# Side-chain changes in a minibinder for a Luteibacter anthropi tail fiber assembly protein

The chosen site on the Luteibacter anthropi tail fiber assembly protein asks a binder to satisfy different kinds of chemistry at once. A strand and loop offer backbone hydrogen bonds beside aromatic side chains, while a neighboring helix mixes hydrophobic residues with charges of both signs. All structures and outcomes here come from a structure prediction model, and none from a binding experiment.

Target sequence: MARYQLTSNPGYVHDTETGAFVPRTGTYQSDLFQAWLDQGHVPDPVPALSPEEILSFNIGRQRDLLRSAAEAIAPLQDATDLGVATQEEANALNGWKAYRVQLNRADTSVANPAWPAVPGQSAG

Starting binder sequence: GYYVLISYEGRRFLIFVDGDRFVVLTFHRGRSIRLSFDIDDPDDVDPTVYVFDDDGNEEEVDADDEDIEEVVRVARRLYRSFIRNR

The predicted pose of the binder on its target:
């Protein structure tokens, strides 16, 4: 087992000795990883998952995304139901509902489901 | 947002941040487990734990439960590393 492993996120590698999530660049730990590569070492590849793990992780992710969508929808729906939604709130509601429809249609049995983009995207 | 699939100590984990929570998903003894930690209280390393069956039914389980002791220990190490390097 190599000290470092590639993750499903190309911006990070995993230090299997410490448990740290190491950015590819920009930190002291990134520099240590680069030095390790320069010694001729190769990180382990992104983990392969069994069918059971694929299904389990995808369902867990889908459940998490659906919960977040429901939380975003609830107040927007209330404002709409009460007839006091602004145009911005109505647009947001439609966006979150479209997202939730796509989430529910995602194929959780494949390694890389087509996850819809999160509406609004205030975070990066 | 932040989704990272890793292999660590013989286990696969899907890790992400959900608002103020650091979330760890894994598969243990035929069941899915979701562990979450409150990032706003980083000294509290006692996760909230849910165990799921194949039908998606969930049960909250004590973090001290012997059946998941090893999973909790590894998840705590991942969380502590996340907090230290965030």
């Amino acid at each position: 087992m190599a000290r470092y492993q590639l993750t499903s996120n190309p911006g990070y590698v995993h230090d299997t000795e410490t448990g740290a999530f190491v950015p590819r660049t920009g930190t002291y730990q990134s520099d240590l990883f680069q030095a390790w590569l320069d010694q001729g070492h190769v990180p382990d590849p992104v983990p392969a998952l069994s069918p059971e793990e694929i299904l389990s992780f995808n369902i867990g992710r889908q459940r998490d995304l659906l919960r977040s969508a429901a939380e975003a929808i609830a107040p927007l729906q209330d404002a709409t139901d009460l007839g006091v939604a602004t145009q911005e709130e109505a647009n947001a509601l439609n966006g979150w509902k479209a997202y939730r429809v796509q989430l529910n249609r995602a194929d959780t049995s494949v390694a890389n489901p087509a996850w819809p983009a999160v509406p609004g995207q205030s975070a990066g | 947002g932040y989704y990272v699939l890793i292999s660590y100590e013989g286990r696969r984990f899907l890790i992400f941040v959900d608002g103020d929570r650091f979330v760890v998903l894994t598969f243990h003894r035929g069941r899915s487990i979701r562990l979450s930690f409150d990032i706003d209280d980083p000294d509290d390393v006692d996760p909230t734990v849910y165990v799921f069956d194949d039908d998606g039914n969930e049960e909250e389980v004590d973090a001290d439960d012997e059946d998941i002791e090893e999973v909790v220990r590894v998840a705590r190490r991942l969380y502590r590393s996340f907090i230290r390097n965030r």

The 86-residue binder runs its first strand along the target's Gln5 to Asn9 and lays its sheet against the target helix that spans Glu52 to Glu71. Each mutant makes one change to the running best, initially this starting design, and is compared with it.

## S7W

Binder Ser7, in the first strand, makes a backbone hydrogen bond to target Gln5 and rests against Pro47. With tryptophan here, the mutant is far less likely to bind, by the model, and is set aside. No reliable pose emerges, so its contacts cannot be read. The indole may simply be too large for a place where the backbones come so close.

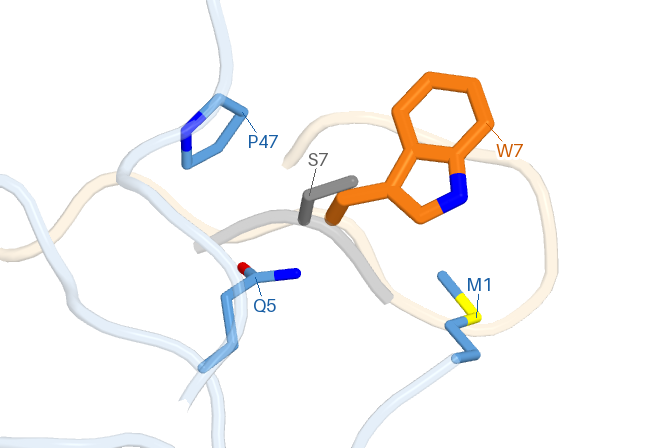
S7W beside target Met1, Gln5 and Pro47, with the old side chain gray, the new one orange and target residues blue. The close-ups each come from a single predicted structure, whose polar contacts are dashed; the text counts only contacts that most of the models share.

## F52H

Binder Phe52, in the fifth strand, lies against target Arg63. Predicted binding is essentially unchanged by histidine, and phenylalanine stays. The imidazole hydrogen-bonds to Arg63, while binder Arg34 loses its salt bridge to target Asp64. Either ring seems an acceptable neighbor for the arginine.

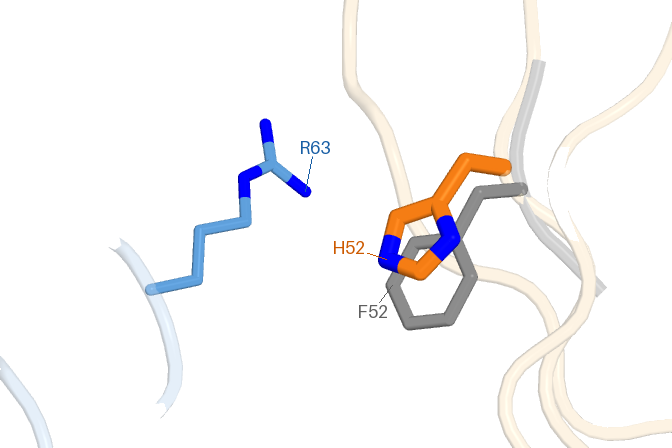
F52H shown with target Arg63.

## Y2I

Near the binder's N terminus, Tyr2 contacts target Tyr12. The isoleucine mutant has about the same predicted affinity and is not kept. Ile2 also meets Tyr12, as binder Val4 now does, suggesting that an aliphatic group covers this ring adequately.

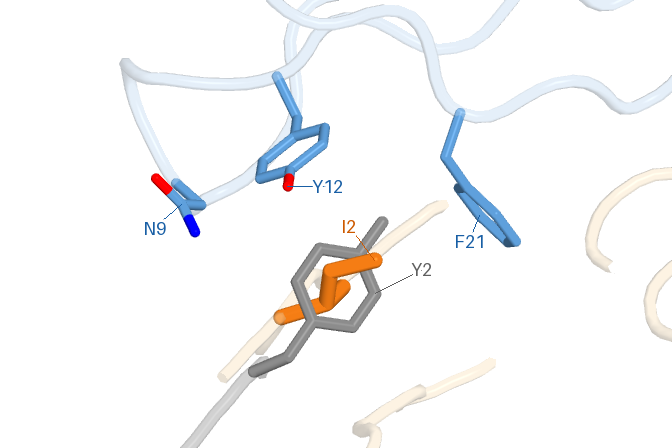
Y2I among target Asn9, Tyr12 and Phe21.

## D54F

Binder Asp54 sits in a loop and has no persistent contact with the target. With phenylalanine in its place, the design is predicted to bind much more tightly and becomes the running best. The new ring lies on target Leu55, Ser56 and Ile59, and binder Phe52 moves from Arg63 to Ile59 and Gly60. The gain probably comes from burying a hydrophobic patch of the helix that a carboxylate is poorly suited to cover.

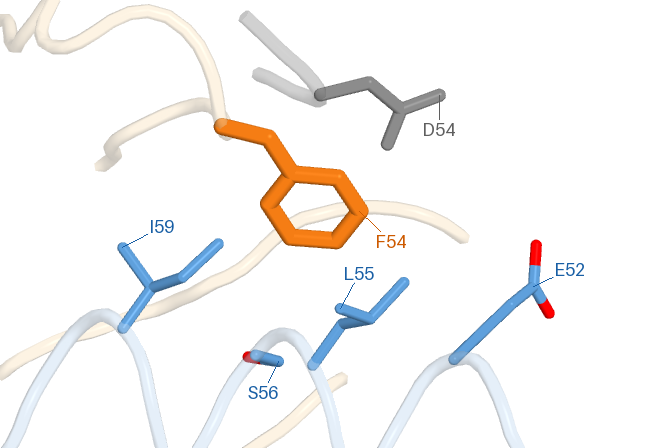
D54F with target Glu52, Leu55, Ser56 and Ile59, the old binder superimposed on the new pose.

## Y2E

This change puts a carboxylate in place of binder Tyr2, the partner of target Tyr12. Predicted binding stays level, and the tyrosine is retained. Glu2 only grazes target Asn9, while binder Tyr3 loses a backbone hydrogen bond to Asn9 and gains a hydrogen bond to target Asp64. Since both isoleucine and glutamate are tolerated, position 2 appears to contribute little.

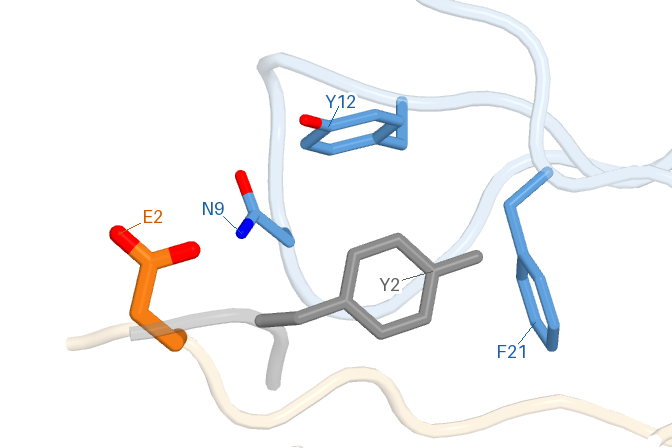
Y2E alongside target Asn9, Tyr12 and Phe21.

## F27Q

Binder Phe27, in the third strand, touches target Glu52, Glu53 and Ser56. Glutamine improves predicted binding, and this mutant, which also carries D54F, becomes the running best. Gln27 contacts only Ser56. Binder Arg12 leaves target Glu53 and hydrogen-bonds to the backbone of Ala48, and binder Arg34 gives up its salt bridge to target Asp64. A flexible amide plausibly suits this polar, acidic end of the helix better than a phenyl ring.

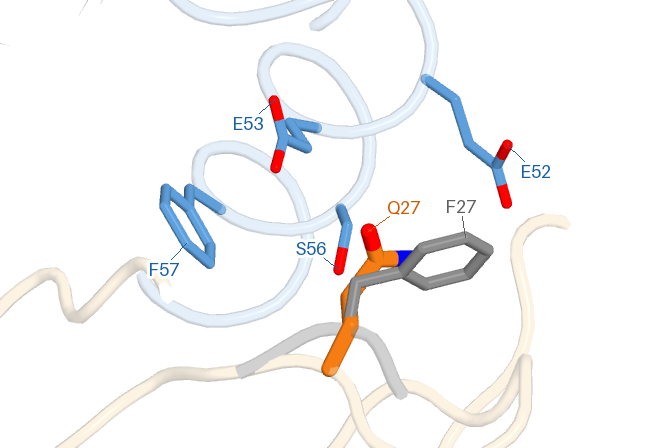
F27Q facing target Glu52, Glu53, Ser56 and Phe57.

## R34Y

In the running best, binder Arg34 of the fourth strand leans on target Asp64. The tyrosine mutant is predicted to bind more weakly and is dropped. Its phenol does hydrogen-bond to Asp64 and Arg67, but binder Val23 loses contact with Asp64, and the bond from binder Arg12 to target Ala48 disappears. The new bonds may not repay the loss of a flexible, positive side chain beside the aspartate.

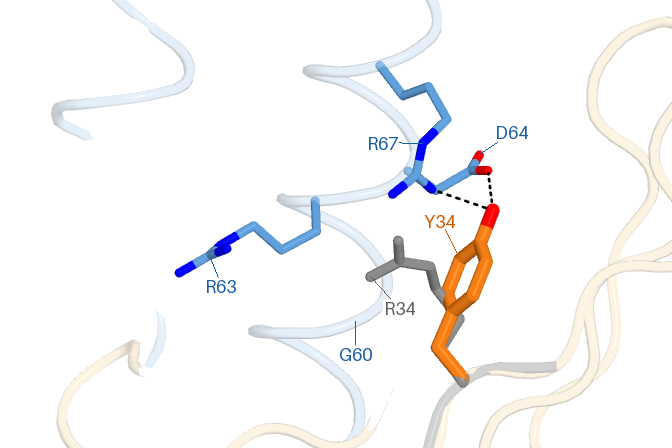
R34Y with target Gly60, Arg63, Asp64 and Arg67.

## F16Y

A hydroxyl is added to binder Phe16, which sits in the second strand against target Arg61 and Asp64. Predicted affinity is lower, so phenylalanine remains. Tyr16 keeps the Arg61 contact and hydrogen-bonds to Asp64. Binder Arg21 and Arg34 both form salt bridges to that aspartate, with Arg21 abandoning target Glu71. The hydroxyl may upset the local arrangement of charges, though the contacts give no clear cause.

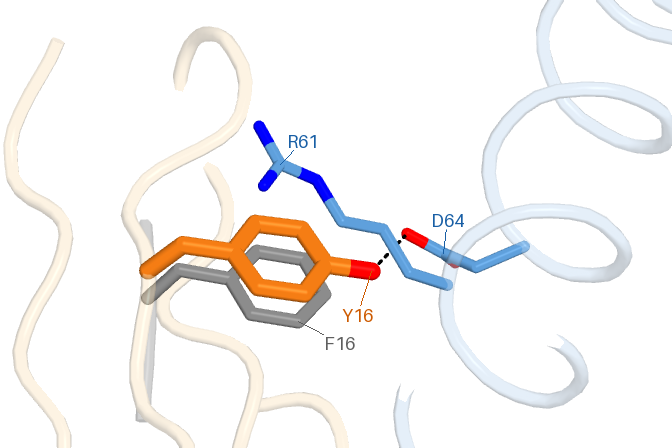
F16Y next to target Arg61 and Asp64.

## V4M

Binder Val4, in the first strand, nestles against target Thr7, Tyr12 and Phe21. Methionine makes no appreciable difference to predicted binding and is not adopted. It reaches the same residues, so this hydrophobic surface seems to accept either a branched or a longer chain.

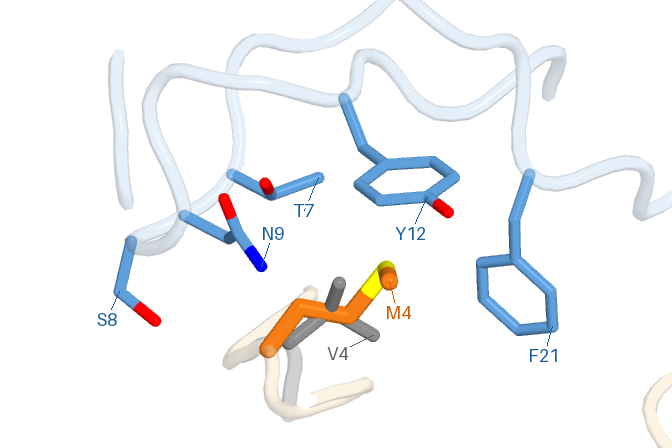
V4M amid target Thr7, Ser8, Asn9, Tyr12 and Phe21.

## S32L

From the fourth strand, binder Ser32 hydrogen-bonds to target Ser56. Predicted binding is sharply reduced with leucine, and serine is kept. Leu32 contacts target Phe57 instead, and binder Arg12 slips off target Pro47. The likely cost is twofold: the target hydroxyl loses a partner, and extra bulk must fit between sheet and helix.

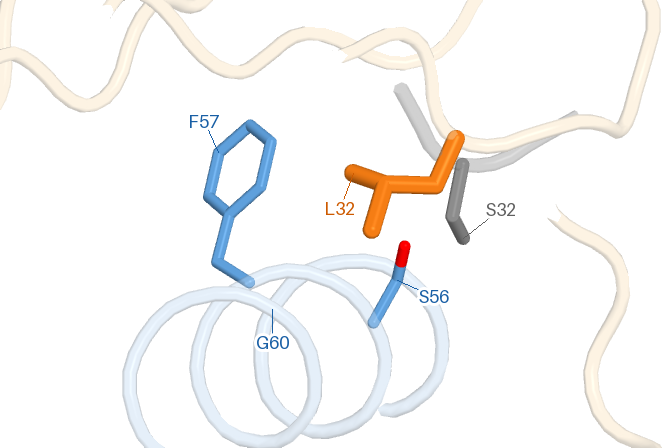
S32L near target Ser56, Phe57 and Gly60.

## R34F

Binder Arg34, resting on target Asp64, is replaced by phenylalanine. Predicted binding is much weaker, and the mutant is discarded. The ring still touches Asp64 but offers it neither charge nor a hydrogen bond, and binder Val23 again loses that contact. The order of arginine, then tyrosine, then phenylalanine suggests that this position needs polarity, preferably with a positive charge.

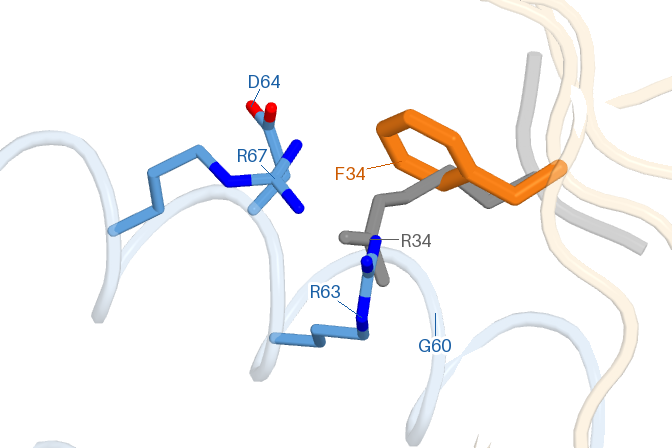
R34F with target Gly60, Arg63, Asp64 and Arg67.

## T26E

Binder Thr26, in the third strand, only brushes target Ser56 and Phe57. With glutamate, the design is less likely to bind, by the model, and is not pursued. Glu26 finds no lasting partner and the pose shifts, separating binder Tyr2 from target Tyr12 and binder Tyr3 from Asn9 and Arg61. The effect is probably indirect, perhaps acting through the binder's own sheet.

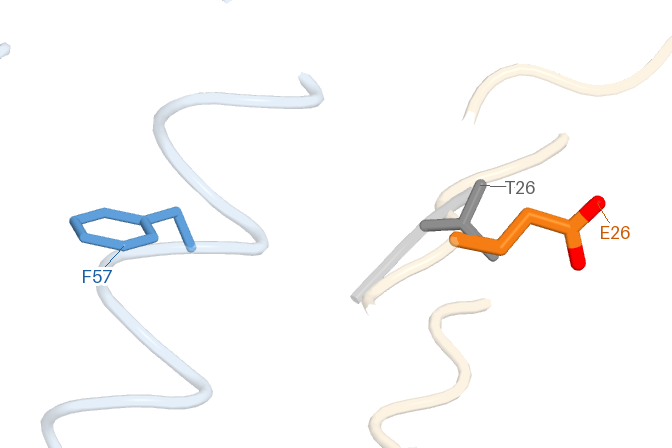
T26E shown with target Phe57.

## T26I

Isoleucine keeps the branching of binder Thr26, at the fringe of target Ser56 and Phe57, but removes its hydroxyl. Predicted affinity is far lower, so threonine stays. Ile26 scarcely reaches Phe57, while binder Leu25 loses target Arg61 and binder Val23 loses Asp64. Direct contacts explain neither result at position 26, where a small polar residue may help to seat the strand.

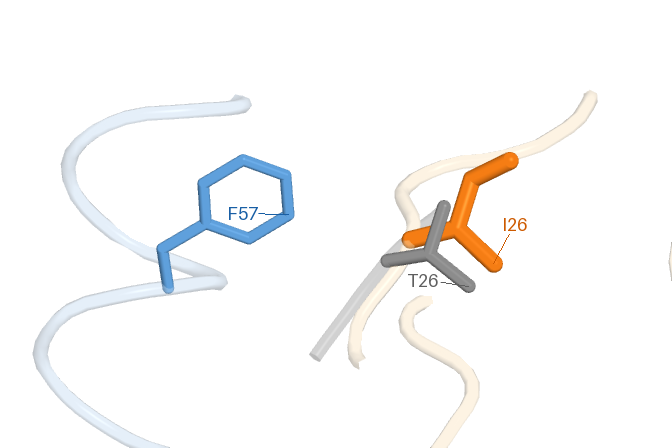
T26I shown with target Phe57.

## D53E

Binder Asp53, at the edge of target Ile59 in the fifth strand, is lengthened to glutamate. Predicted binding is about the same, and the running best stands. Glu53 is just as peripheral, which probably explains why the extra methylene matters so little.

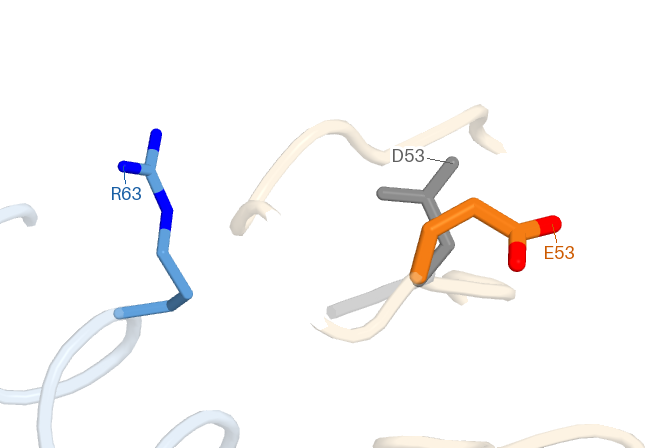
D53E with target Arg63.

## L25S

Binder Leu25, in the third strand, covers target Phe57, Gly60 and Arg61. The serine mutant is predicted to bind far more weakly and is rejected. Ser25 makes only glancing contact with Phe57, and binder Phe16 and Asp18 both lose contact with target Asp64. Glycine leaves a hollow on the helix face, which leucine presumably fills and serine cannot.

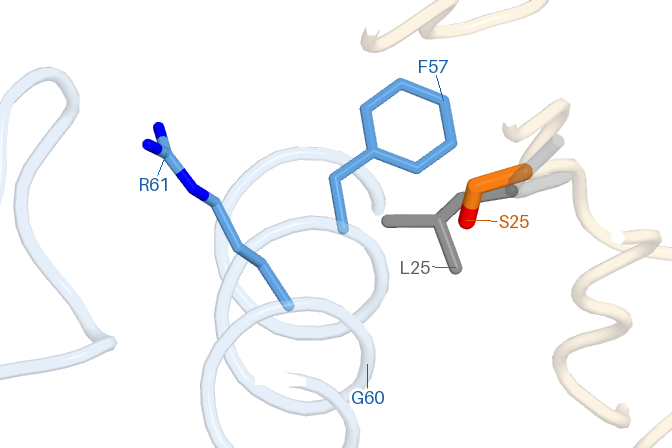
L25S opposite target Phe57, Gly60 and Arg61.

## Q27H

Binder Gln27, which touches target Ser56, is exchanged for histidine. Predicted binding is greatly reduced, and glutamine is retained. His27 hydrogen-bonds to Ser56 and, like the original phenylalanine, also presses on Glu52 and Glu53. With either ring, binder Arg12 lies on Glu53 and lacks its bond to the target's Ala48 backbone. Shape therefore seems to matter here, since a polar ring does not reproduce the benefit of glutamine.

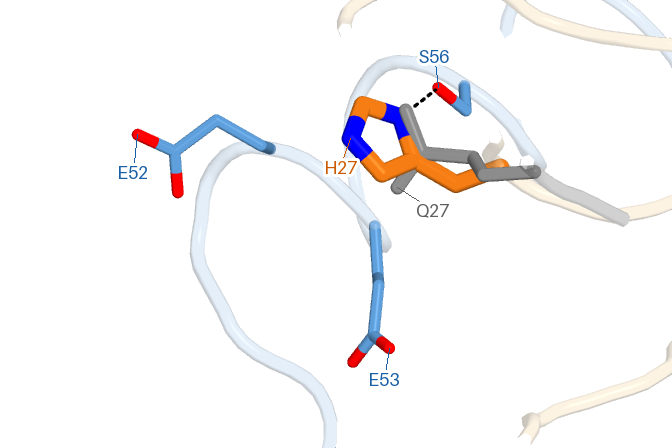
Q27H facing target Glu52, Glu53 and Ser56.

## Y8N

Binder Tyr8, in the first strand, lies against target His14 and Thr16. Asparagine makes the design much less likely to bind, by the model, and is not carried forward. Asn8 holds no stable contact and the pose shifts, breaking the backbone hydrogen bonds from binder Tyr3 to target Asn9 and from binder Leu5 to target Ser8. The ring probably anchors its end of the strand and so supports the pairing along it.

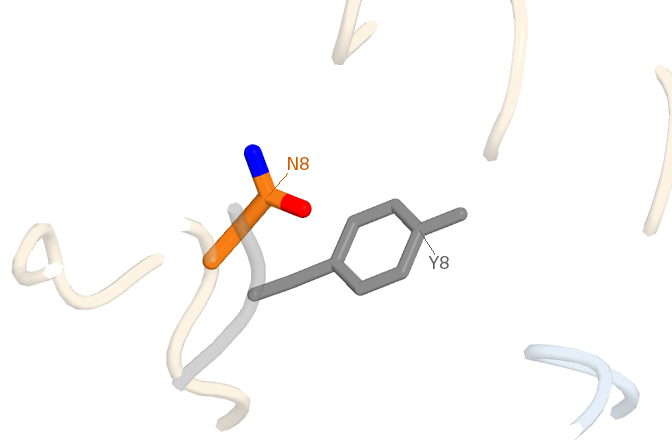
Y8N with the old binder superimposed on the new pose and no target residue near enough to draw.

## The best design and what the target wants

The best design overall carries D54F and F27Q. Its predicted binding is much stronger than that of the starting design, and its interface is modelled with confidence.

Final binder sequence: GYYVLISYEGRRFLIFVDGDRFVVLTQHRGRSIRLSFDIDDPDDVDPTVYVFDFDGNEEEVDADDEDIEEVVRVARRLYRSFIRNR

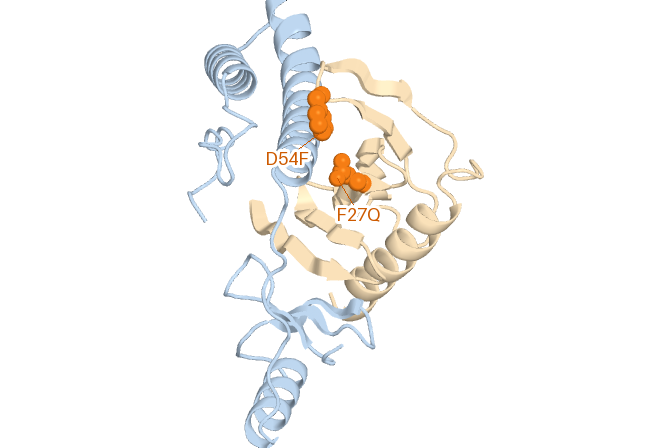
The final complex, with the target pale blue, the binder pale orange and the side chains that differ from the start as orange spheres.

Along the target's Gln5 to Asn9, the predictions favor a binder strand held by backbone hydrogen bonds from positions 3, 5 and 7. It does best with a small residue at 7 and a large ring at 8, against target His14 and Thr16. Valine or methionine serves at binder position 4, next to target Tyr12 and Phe21, while position 2 is permissive.

On the helix, the predictions favor hydrophobic side chains over the nonpolar patches: binder Leu25 on target Phe57 and Gly60, and binder Phe54 on target Leu55 and Ile59. Around target Ser56 they favor polar residues without rings, namely binder Gln27 and Ser32. Beside target Asp64 they prefer arginine at binder position 34 and phenylalanine at 16, and threonine is best left at 26 despite its slight contact.

The changes to avoid, by the model, are added bulk at binder positions 7 and 32, shortened side chains at 8 and 25, and rings at 27 and 34. A new hydrogen bond is not sufficient reason for a change, since Tyr16, Tyr34 and His27 in the binder each form one and each lowers predicted affinity.